# Minibinder variants against a MerR family regulator

The starting design was a 63-residue helical minibinder that rested its third and fourth helices against a MerR family DNA-binding transcriptional regulator from Betaproteobacteria.

Target sequence: MSPSPRPTPADDLPEDALPEAGDDAGPLFTITELATEFDITPRAIRFYEDMGLLTPARAGRNRVYTQRDRTRLKLTLRGKRLGLSLQEIKQLVDMYDNQSDTVPQLRAFLGVLDQHRKQLQQQLSDIEVTLAEIAQHEERCHALLAEAGQPVDS

Starting binder: RTMREFLQRLKGNPRYRPMVEAFERGDMDTFWLLFLEGDMEEEDFQKLDVMIWAQAFYNANNQ

The predicted pose of the binder on its target:
Amino acid sequence: MSPSPRPTPADDLPEDALPEAGDDAGPLFTITELATEFDITPRAIRFYEDMGLLTPARAGRNRVYTQRDRTRLKLTLRGKRLGLSLQEIKQLVDMYDNQSDTVPQLRAFLGVLDQHRKQLQQQLSDIEVTLAEIAQHEERCHALLAEAGQPVDS
Amino acid sequence: RTMREFLQRLKGNPRYRPMVEAFERGDMDTFWLLFLEGDMEEEDFQKLDVMIWAQAFYNANNQ
Repeated sequence: MSPSPRPTPADDLPEDALPEAGDDAGPLFTITELATEFDITPRAIRFYEDMGLLTPARAGRNRVYTQRDRTRLKLTLRGKRLGLSLQEIKQLVDMYDNQSDTVPQLRAFLGVLDQHRKQLQQQLSDIEVTLAEIAQHEERCHALLAEAGQPVDS
Repeated sequence: RTMREFLQRLKGNPRYRPMVEAFERGDMDTFWLLFLEGDMEEEDFQKLDVMIWAQAFYNANNQ
């Protein structure tokens, strides 16, 4: 949402009446530190910022990410691994309403997990086929080199 | 039954009480931090985690 760190009045935030003292006194992160920690690109982090999932502040010309931003990034990446859309993840992170029986929620969630599992199983199958094709080509290369009196050591 | 009922059971454990209290007061930033970075027993974490993601998915698609 709004920039959190406000060490000086250089920030242009109109609501001084809010409990802003000590805001975000926890650890701060650069985009490079977050990208390295989560093994993603800075471009991906900026994309999540553009989508409203992260709200870094500024320190000079650099963006500064807070513990809140790190937590939201962590949630975002977990949701993507489960096959959720960014819109679904944003609704979790920004607003949460706990009001109903979990059974229909769990049943719906099982359906999306099943679809995601099937997608991943197909990707694994494609990789296995490719590896088998590579092995066949390697075997033929070795055979031709041996016929030419040039065997490869292995 | 409901995630709120499960959270009330967790609240009986002082280890989880700050997280549950953050949820109850609507301090979701504190809730997420304690949930993800806290020292929860794996079984309790997994149960709450599934309930959270299932509800988020359901709410996003059944507004």

On binder helix 4, Trp53 lay among the target's Arg78, Gly79, Leu82, Leu84, Leu92 and Phe109, while Ala54, Phe57 and Tyr58 covered the target helix bearing Gln105 and Phe109. Binder helix 3 set Trp32 and Leu36 against target Leu75. The binder's acidic Asp29, Glu37 and Asp49 paired with basic target residues, and its Arg1 backbone hydrogen-bonded to target Thr102. Every structure and every gain, loss or lack of change described here was computed, not measured.

## 1. Binder positions 49 and 63

With Asp49→Ser and Gln63→Ser, the design was predicted to bind worse than the start. Asp49 had formed a salt bridge with target Arg78, whereas Gln63 only grazed target Gln91. No reliable binding mode emerged, so the lost charge was just a plausible cause.

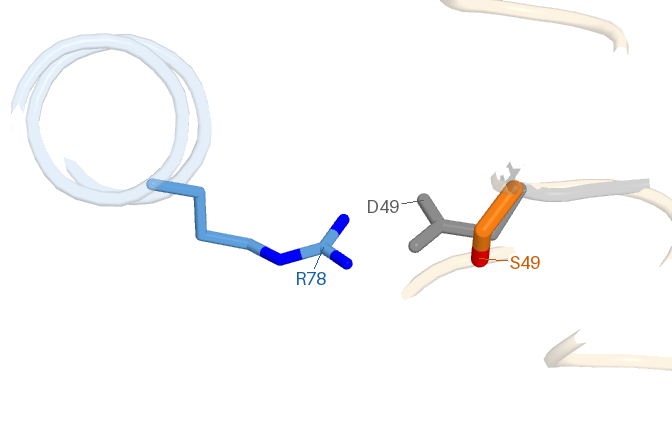
Asp49→Ser beside target Arg78, overlaid on the earlier pose, with the old side chain gray, the new one orange and the target blue. The close-ups each come from a single predicted structure, whose polar contacts are dashed; the text follows the consensus of the predictions, so the two can differ.

## 2. Binder positions 3, 49 and 56

Met3→Ser, Asp49→Glu and Ala56→Val were together expected to reduce affinity, and left the binder's placement uncertain. Met3 had made little contact, and glutamate preserved the charge facing target Arg78. Ala56 had sat against target Leu92, where a branched valine may have been too bulky.

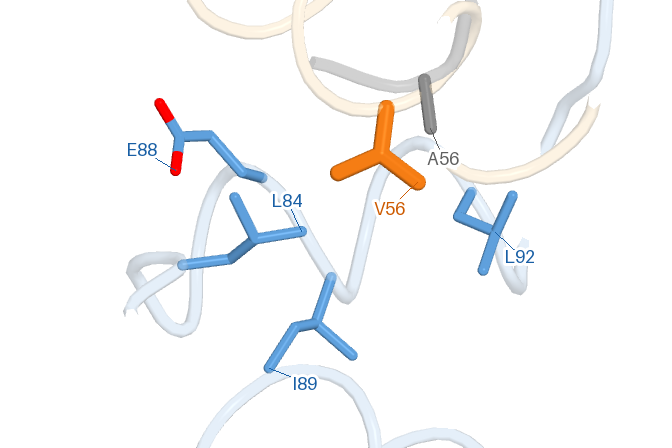
Ala56→Val on the earlier pose, with target Leu84, Glu88, Ile89 and Leu92.

## 3. Binder positions 1 and 58

The design carrying Arg1→Glu and Tyr58→Lys was predicted to bind worse, with no dependable arrangement of the complex. Arg1 had held target Thr102 through its backbone, and Tyr58 had covered target Pro104 and Gln105. A flexible, charged lysine may have replaced that flat ring poorly.

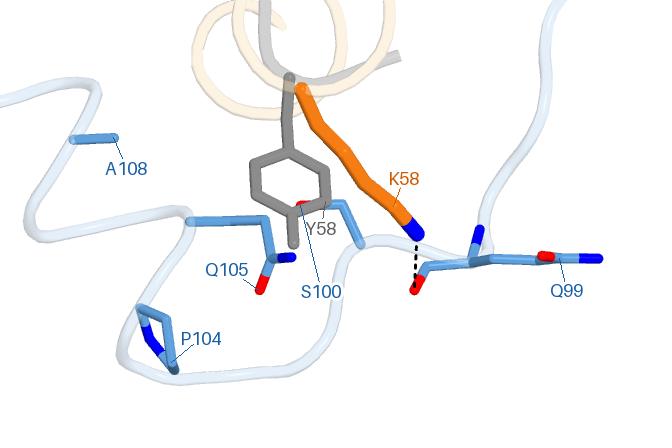
Tyr58→Lys near target Pro104, Gln105 and Ala108.

## 4. Binder positions 3, 36 and 54

Combining Met3→Gln, Leu36→Thr and Ala54→His was expected to reduce affinity. The binder could not be placed with confidence. Threonine offered less nonpolar surface to target Leu75, and histidine may have crowded target Gln105, Leu106 and Phe109, which had surrounded the alanine's methyl group.

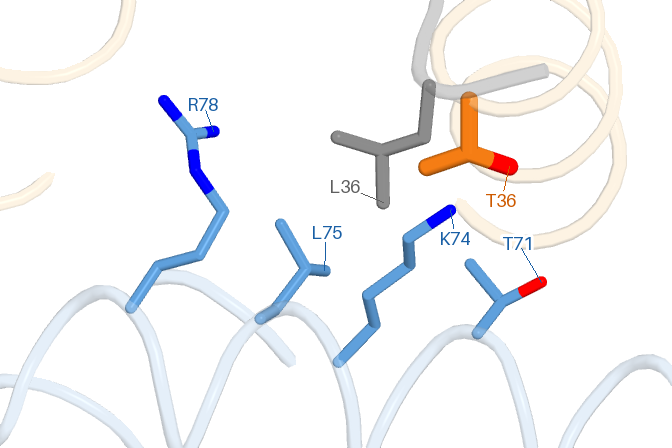
Leu36→Thr on the earlier pose, with target Thr71, Lys74, Leu75 and Arg78.

## 5. Binder positions 52 and 57

With Ile52→Leu and Phe57→Tyr, both on helix 4, the design was predicted to bind far better. Residue 52 shifted its contact from target Leu92 to Met95. Tyr57 kept the ring's target partners, Glu88, Ala108, Phe109 and Val112, and its hydroxyl may have suited that partly polar edge.

Elsewhere, binder Trp53 reached target Ile89, Tyr58 reached target Ala108, and Arg1 paired with target Asp101. This suggested a better-seated helix, though neither mutation could be credited alone. Both were carried forward.

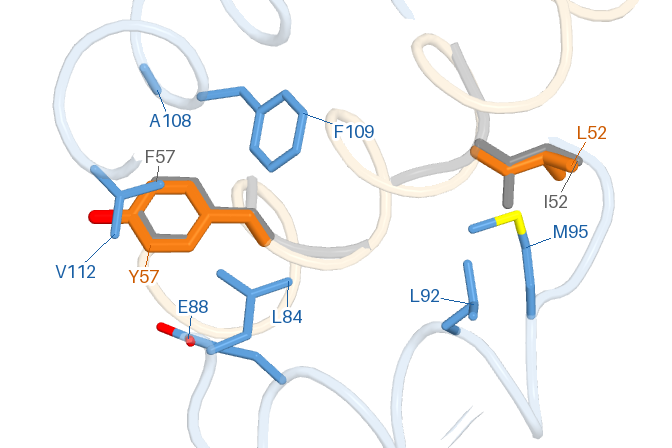
Phe57→Tyr and Ile52→Leu with target Glu88, Leu92, Met95, Ala108, Phe109 and Val112.

## 6. Binder positions 1, 49 and 56

Arg1→Glu, Asp49→Ala and Ala56→Gly were expected to reduce affinity sharply relative to the best design so far. The model gave no trustworthy placement. The mutations removed the charges that had paired with target Asp101 and Arg78, along with the methyl against target Gln91 and Leu92. Glycine may also have loosened helix 4.

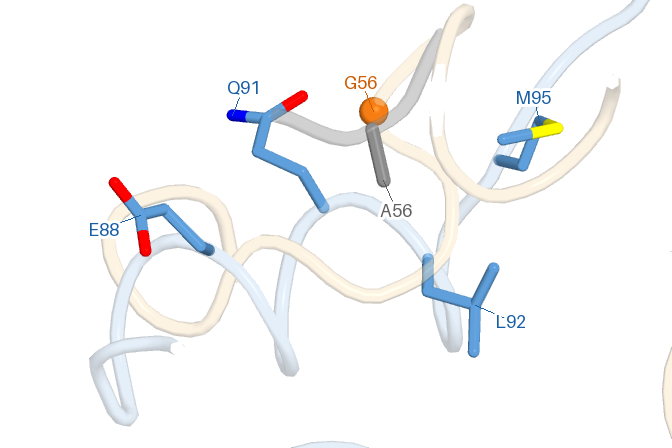
Ala56→Gly on the earlier pose, with target Glu88, Gln91, Leu92 and Met95.

## 7. Binder positions 29, 33 and 53

After Asp29→Gln, Leu33→Gly and Trp53→Lys, the design was predicted to bind far worse, and its position was unresolved. Asp29 had paired with target Arg68, and Leu33 had touched target Gln67. Probably most costly was putting a charge where Trp53 had filled the hydrophobic pocket around target Leu82, Ile89 and Phe109, although that mutation was not tested alone.

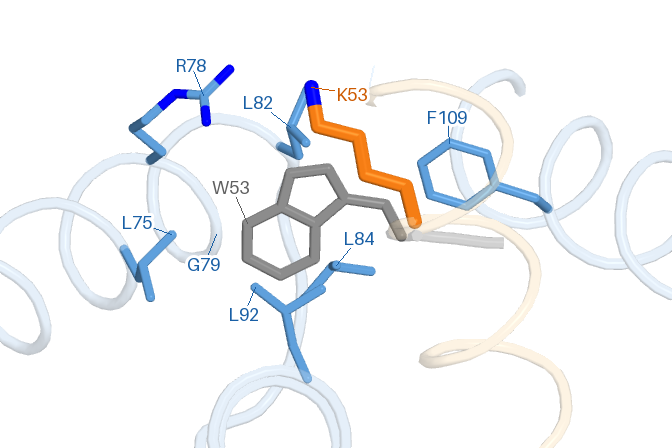
Trp53→Lys on the earlier pose, among target Arg78, Leu82, Leu84, Leu92 and Phe109.

## 8. Binder positions 32, 36 and 49

Trp32→Leu, Leu36→Ile and Asp49→Glu were expected to enhance affinity, and all three were carried forward. Leu32 lay against target Leu75 and Val93, giving up tryptophan's contacts with Thr71 and Leu92 and its hydrogen bond to the Val93 backbone. Ile36 kept target Lys74 and traded Leu75 for Thr71, while Glu49 preserved the bridge to target Arg78.

Binder Thr2, Phe45 and Leu52 gained contacts with target Gln99, Arg78 and Leu92, respectively, though Arg1 lost target Asp101. A smaller residue 32 and a longer acid may have let the binder settle differently.

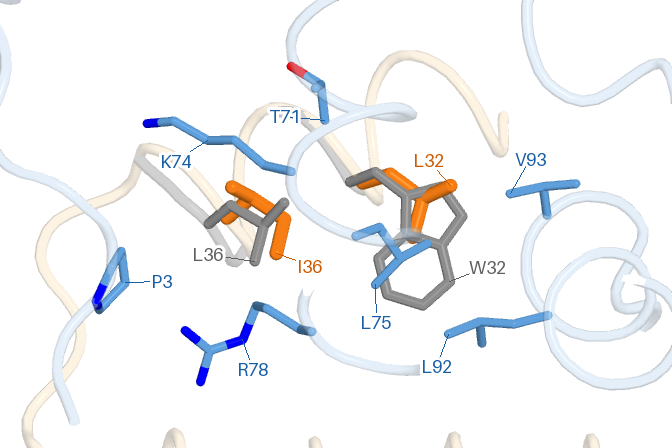
Trp32→Leu and Leu36→Ile with target Thr71, Lys74, Leu75, Leu92 and Val93.

## 9. Binder positions 29 and 54

The design with Asp29→Trp and Ala54→Val was predicted to bind far worse and found no well-defined seat. Tryptophan could not replace the aspartate's salt bridges to target Arg68 and Arg72. Valine, which favors helices less than alanine does, may also have fitted poorly against target Leu106 and Phe109.

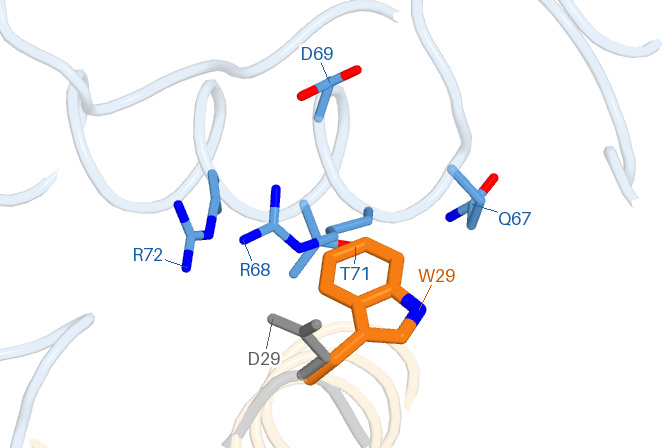
Asp29→Trp on the earlier pose, near target Gln67, Arg68, Thr71 and Arg72.

## 10. Binder positions 36 and 54

Ile36→Phe with Ala54→Ser was expected to leave affinity about the same, and neither was kept. Phe36 added target Leu75 and Arg78 to its contacts, but binder Leu32 lost target Val93. Ser54 retained target Gln105, Leu106 and Phe109, suggesting that another small residue could fit there.

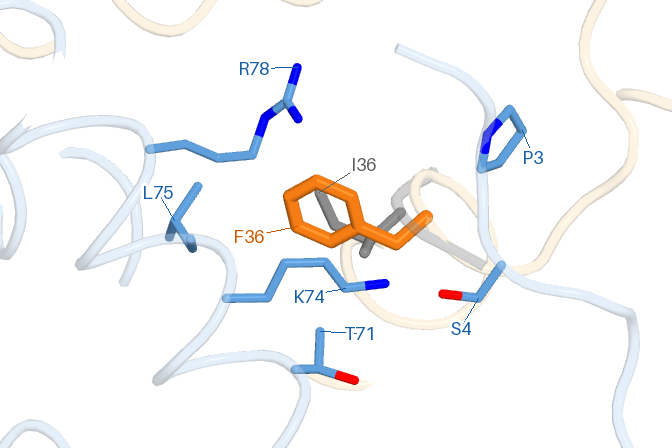
Ile36→Phe with target Thr71, Lys74, Leu75 and Arg78.

## 11. Binder positions 45 and 46

Phe45→Tyr and Gln46→Ile gave a design predicted to bind worse. Phe45 had leaned on target Arg78, whereas Tyr45 hydrogen-bonded to it, and residue 46 made no lasting contact in either form. The new bond, in competition with water, may not have repaid the lost ring packing.

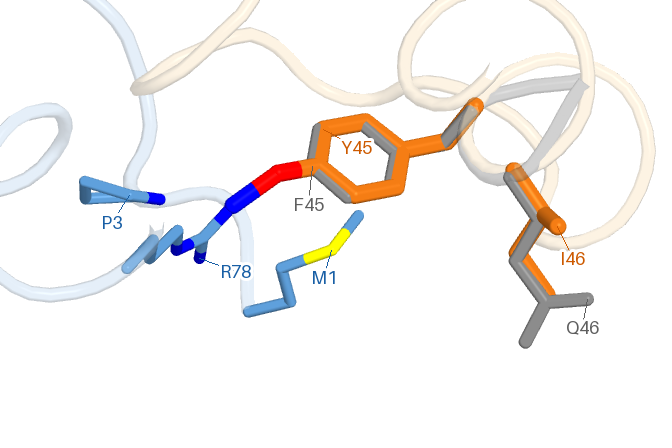
Phe45→Tyr and Gln46→Ile with target Met1, Pro3 and Arg78.

## 12. Binder positions 1 and 38

Two loop mutations, Arg1→Met and Gly38→Ala, were expected to reduce affinity greatly. Met1 still hydrogen-bonded to target Thr102 but lost the backbone-to-backbone pairing, and binder Thr2 lost target Gln99. Residue 38 had no stable target partner before or after, so any cost there may have come from restricting a turn that needed glycine's flexibility.

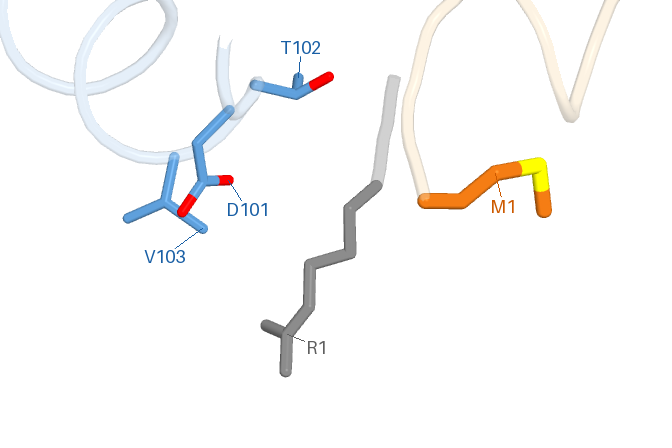
Arg1→Met beside target Asp101, Thr102 and Val103.

## 13. Binder positions 29 and 33

With Asp29→Glu and Leu33→Lys, the design was predicted to bind far worse. Glu29 kept the bridge to target Arg68 but not Arg72, and Lys33 still touched target Gln67. Binder Phe35 and Glu37 gained contacts with target Leu75 and Gln67, while Thr2 lost target Gln99. These shifts hardly explained so large a drop, though lysine's charge may have been unwelcome beside this basic patch.

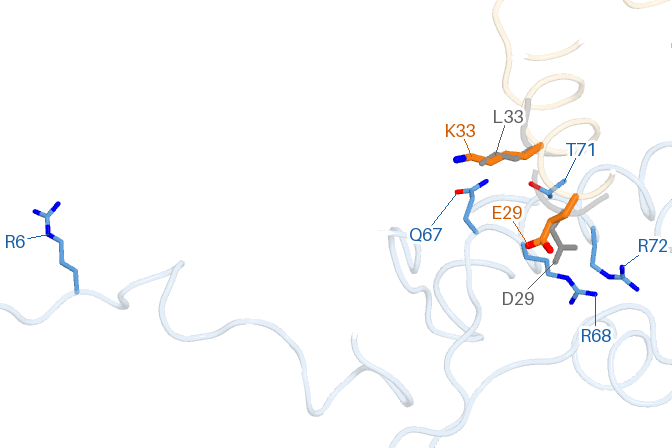
Asp29→Glu and Leu33→Lys with target Gln67, Arg68, Thr71 and Arg72.

## 14. Binder positions 36 and 62

Ile36→Leu and Asn62→Phe were expected to enhance affinity, and both entered the best design so far. Restoring the starting leucine added target Leu75 to the contacts with Thr71 and Lys74. At the end of helix 4, where asparagine had no consistent partner, Phe62 reached target Ala108. Either gain in nonpolar packing could have contributed.

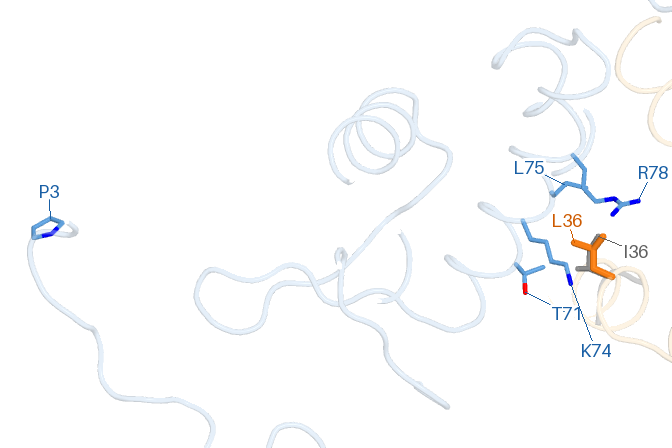
Ile36→Leu with target Thr71, Lys74, Leu75 and Arg78.

## 15. Binder positions 57 and 58

The Tyr57→Asn and Tyr58→Asn design was predicted to bind far worse, and no convincing complex emerged. Tyr57 had covered target Leu84, Glu88, Ala108, Phe109 and Val112, while Tyr58 had covered target Pro104, Gln105 and Ala108. Short, polar asparagines probably could not span that surface and may have weakened the helix.

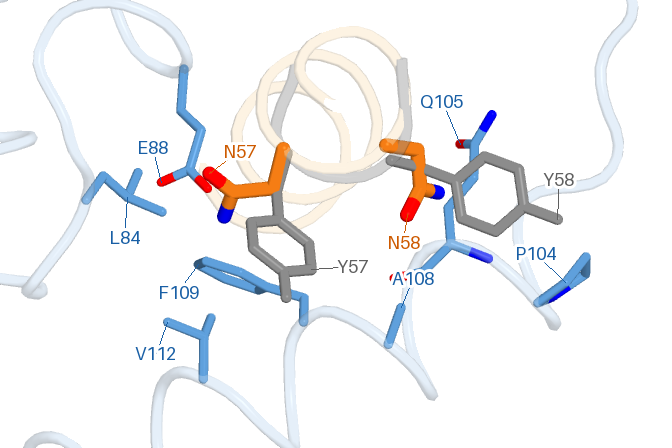
Tyr57→Asn and Tyr58→Asn on the earlier pose, with target Glu88, Pro104, Ala108, Phe109 and Val112.

## 16. Binder positions 55, 56 and 61

Together, Gln55→Leu, Ala56→Ile and Asn61→His were expected to reduce affinity steeply. Leu55 kept target Met95 but exchanged Gln105 for Asn98, Ile56 added target Met95, and His61 packed against target Glu88 while keeping the hydrogen bond. However, binder Thr2 and Arg4 lost target Gln99, and Leu32 lost target Val93. Extra bulk, perhaps at position 56, may have shifted the binder away from these more distant partners.

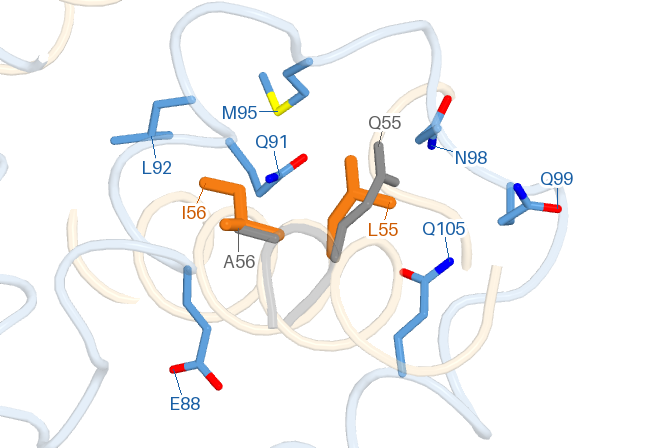
Ala56→Ile and Gln55→Leu with target Gln91, Leu92, Met95, Asn98 and Gln105.

## 17. Binder positions 4 and 59

Arg4→Thr and Asn59→His produced a design predicted to bind worse. Arg4, on helix 1, had bridged to target Asp97 and lain along Gln99, whereas Thr4 offered only a hydrogen bond to Asp97. His59 gained packing and a hydrogen bond with target Asn98, apparently too little to replace arginine's charge and reach.

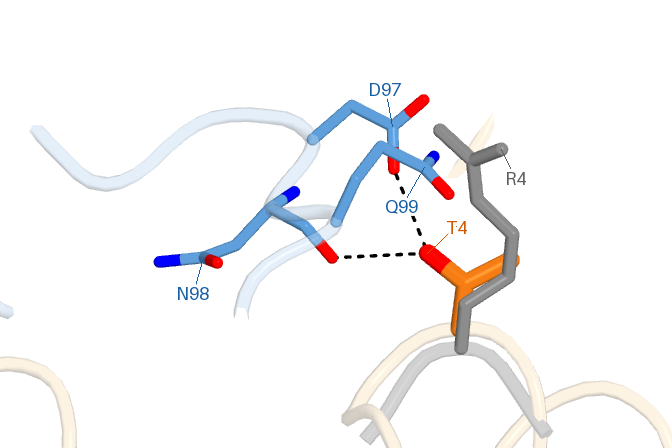
Arg4→Thr beside target Asp97, Asn98 and Gln99.

## 18. Binder positions 1 and 37

With Arg1→Asn and Glu37→Ser, the design was predicted to bind about as well as the best design so far, which was retained. Asn1 preserved the backbone bonds to target Thr102. Ser37 gave up the salt bridges to target Arg70 and Lys74, while the backbone of binder Leu36 gained a hydrogen bond to Lys74. Those bridges may have added little, or their loss may have been offset.

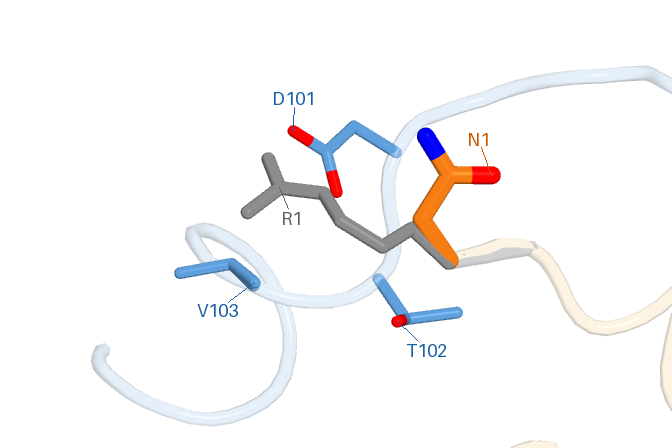
Arg1→Asn beside target Asp101, Thr102 and Val103.

## 19. Binder positions 29 and 32

Asp29→Gly and Leu32→Phe were expected to reduce affinity. Gly29 lost both the packing and the salt bridge with target Arg68. Phe32 kept leucine's target partners, Leu75, Leu92 and Val93, while binder Tyr57 lost target Leu84. The missing aspartate seemed the likelier cause, though the larger ring could not be excluded.

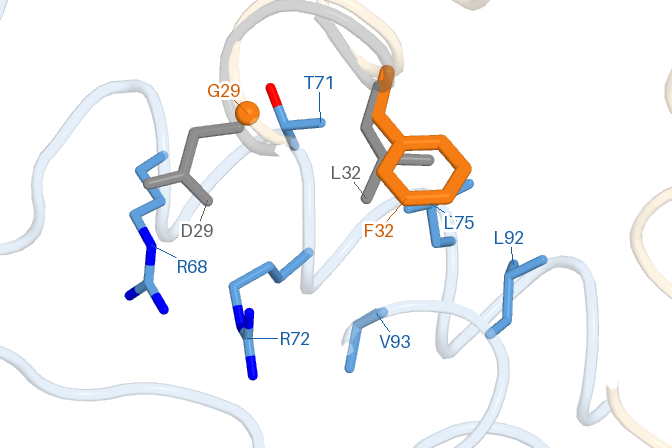
Leu32→Phe and Asp29→Gly with target Arg68, Arg72, Leu75, Leu92 and Val93.

## The best design and what the target wants

Design 14 ranked highest overall. It was predicted to bind far better than the start, with a confidently modelled interface, and differed from it by Trp32→Leu, Asp49→Glu, Ile52→Leu, Phe57→Tyr and Asn62→Phe.

Final binder: RTMREFLQRLKGNPRYRPMVEAFERGDMDTFLLLFLEGDMEEEDFQKLEVMLWAQAYYNANFQ

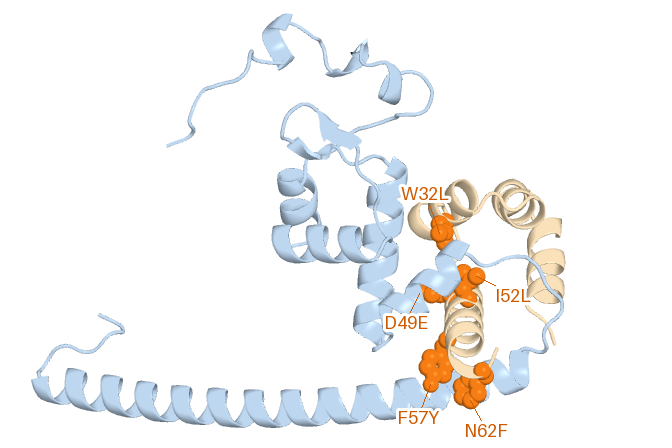
The final complex, with the target pale blue, the binder pale orange and the side chains that differ from the start as orange spheres.

The predictions favored a largely hydrophobic face on binder helix 4, with Trp53 in the pocket around target Leu82 and Phe109, Leu52 against target Leu92 and Met95, and aromatic rings at 57, 58 and 62 around target Ala108. Between these they favored small residues: alanine or possibly serine at 54, and alanine at 56. On helix 3, leucines at 32 and 36 suited the surface around target Leu75.

Around that core, the favored designs paired binder Asp29 with target Arg68, an acid at 49 with target Arg78, and Arg4 with target Asp97. They also held the binder's N-terminus against target Gln99 and Thr102. Binder Glu37 appeared more dispensable.

Because mutations always came in groups, each preference remained an inference. On that basis, the predictions argued against bulk at binder positions 54 and 56, replacing Asp29, putting glycine in the contacting helices, adding positive charge beside the target's basic patch, and trading the rings at 53, 57 or 58 for charged or small polar side chains.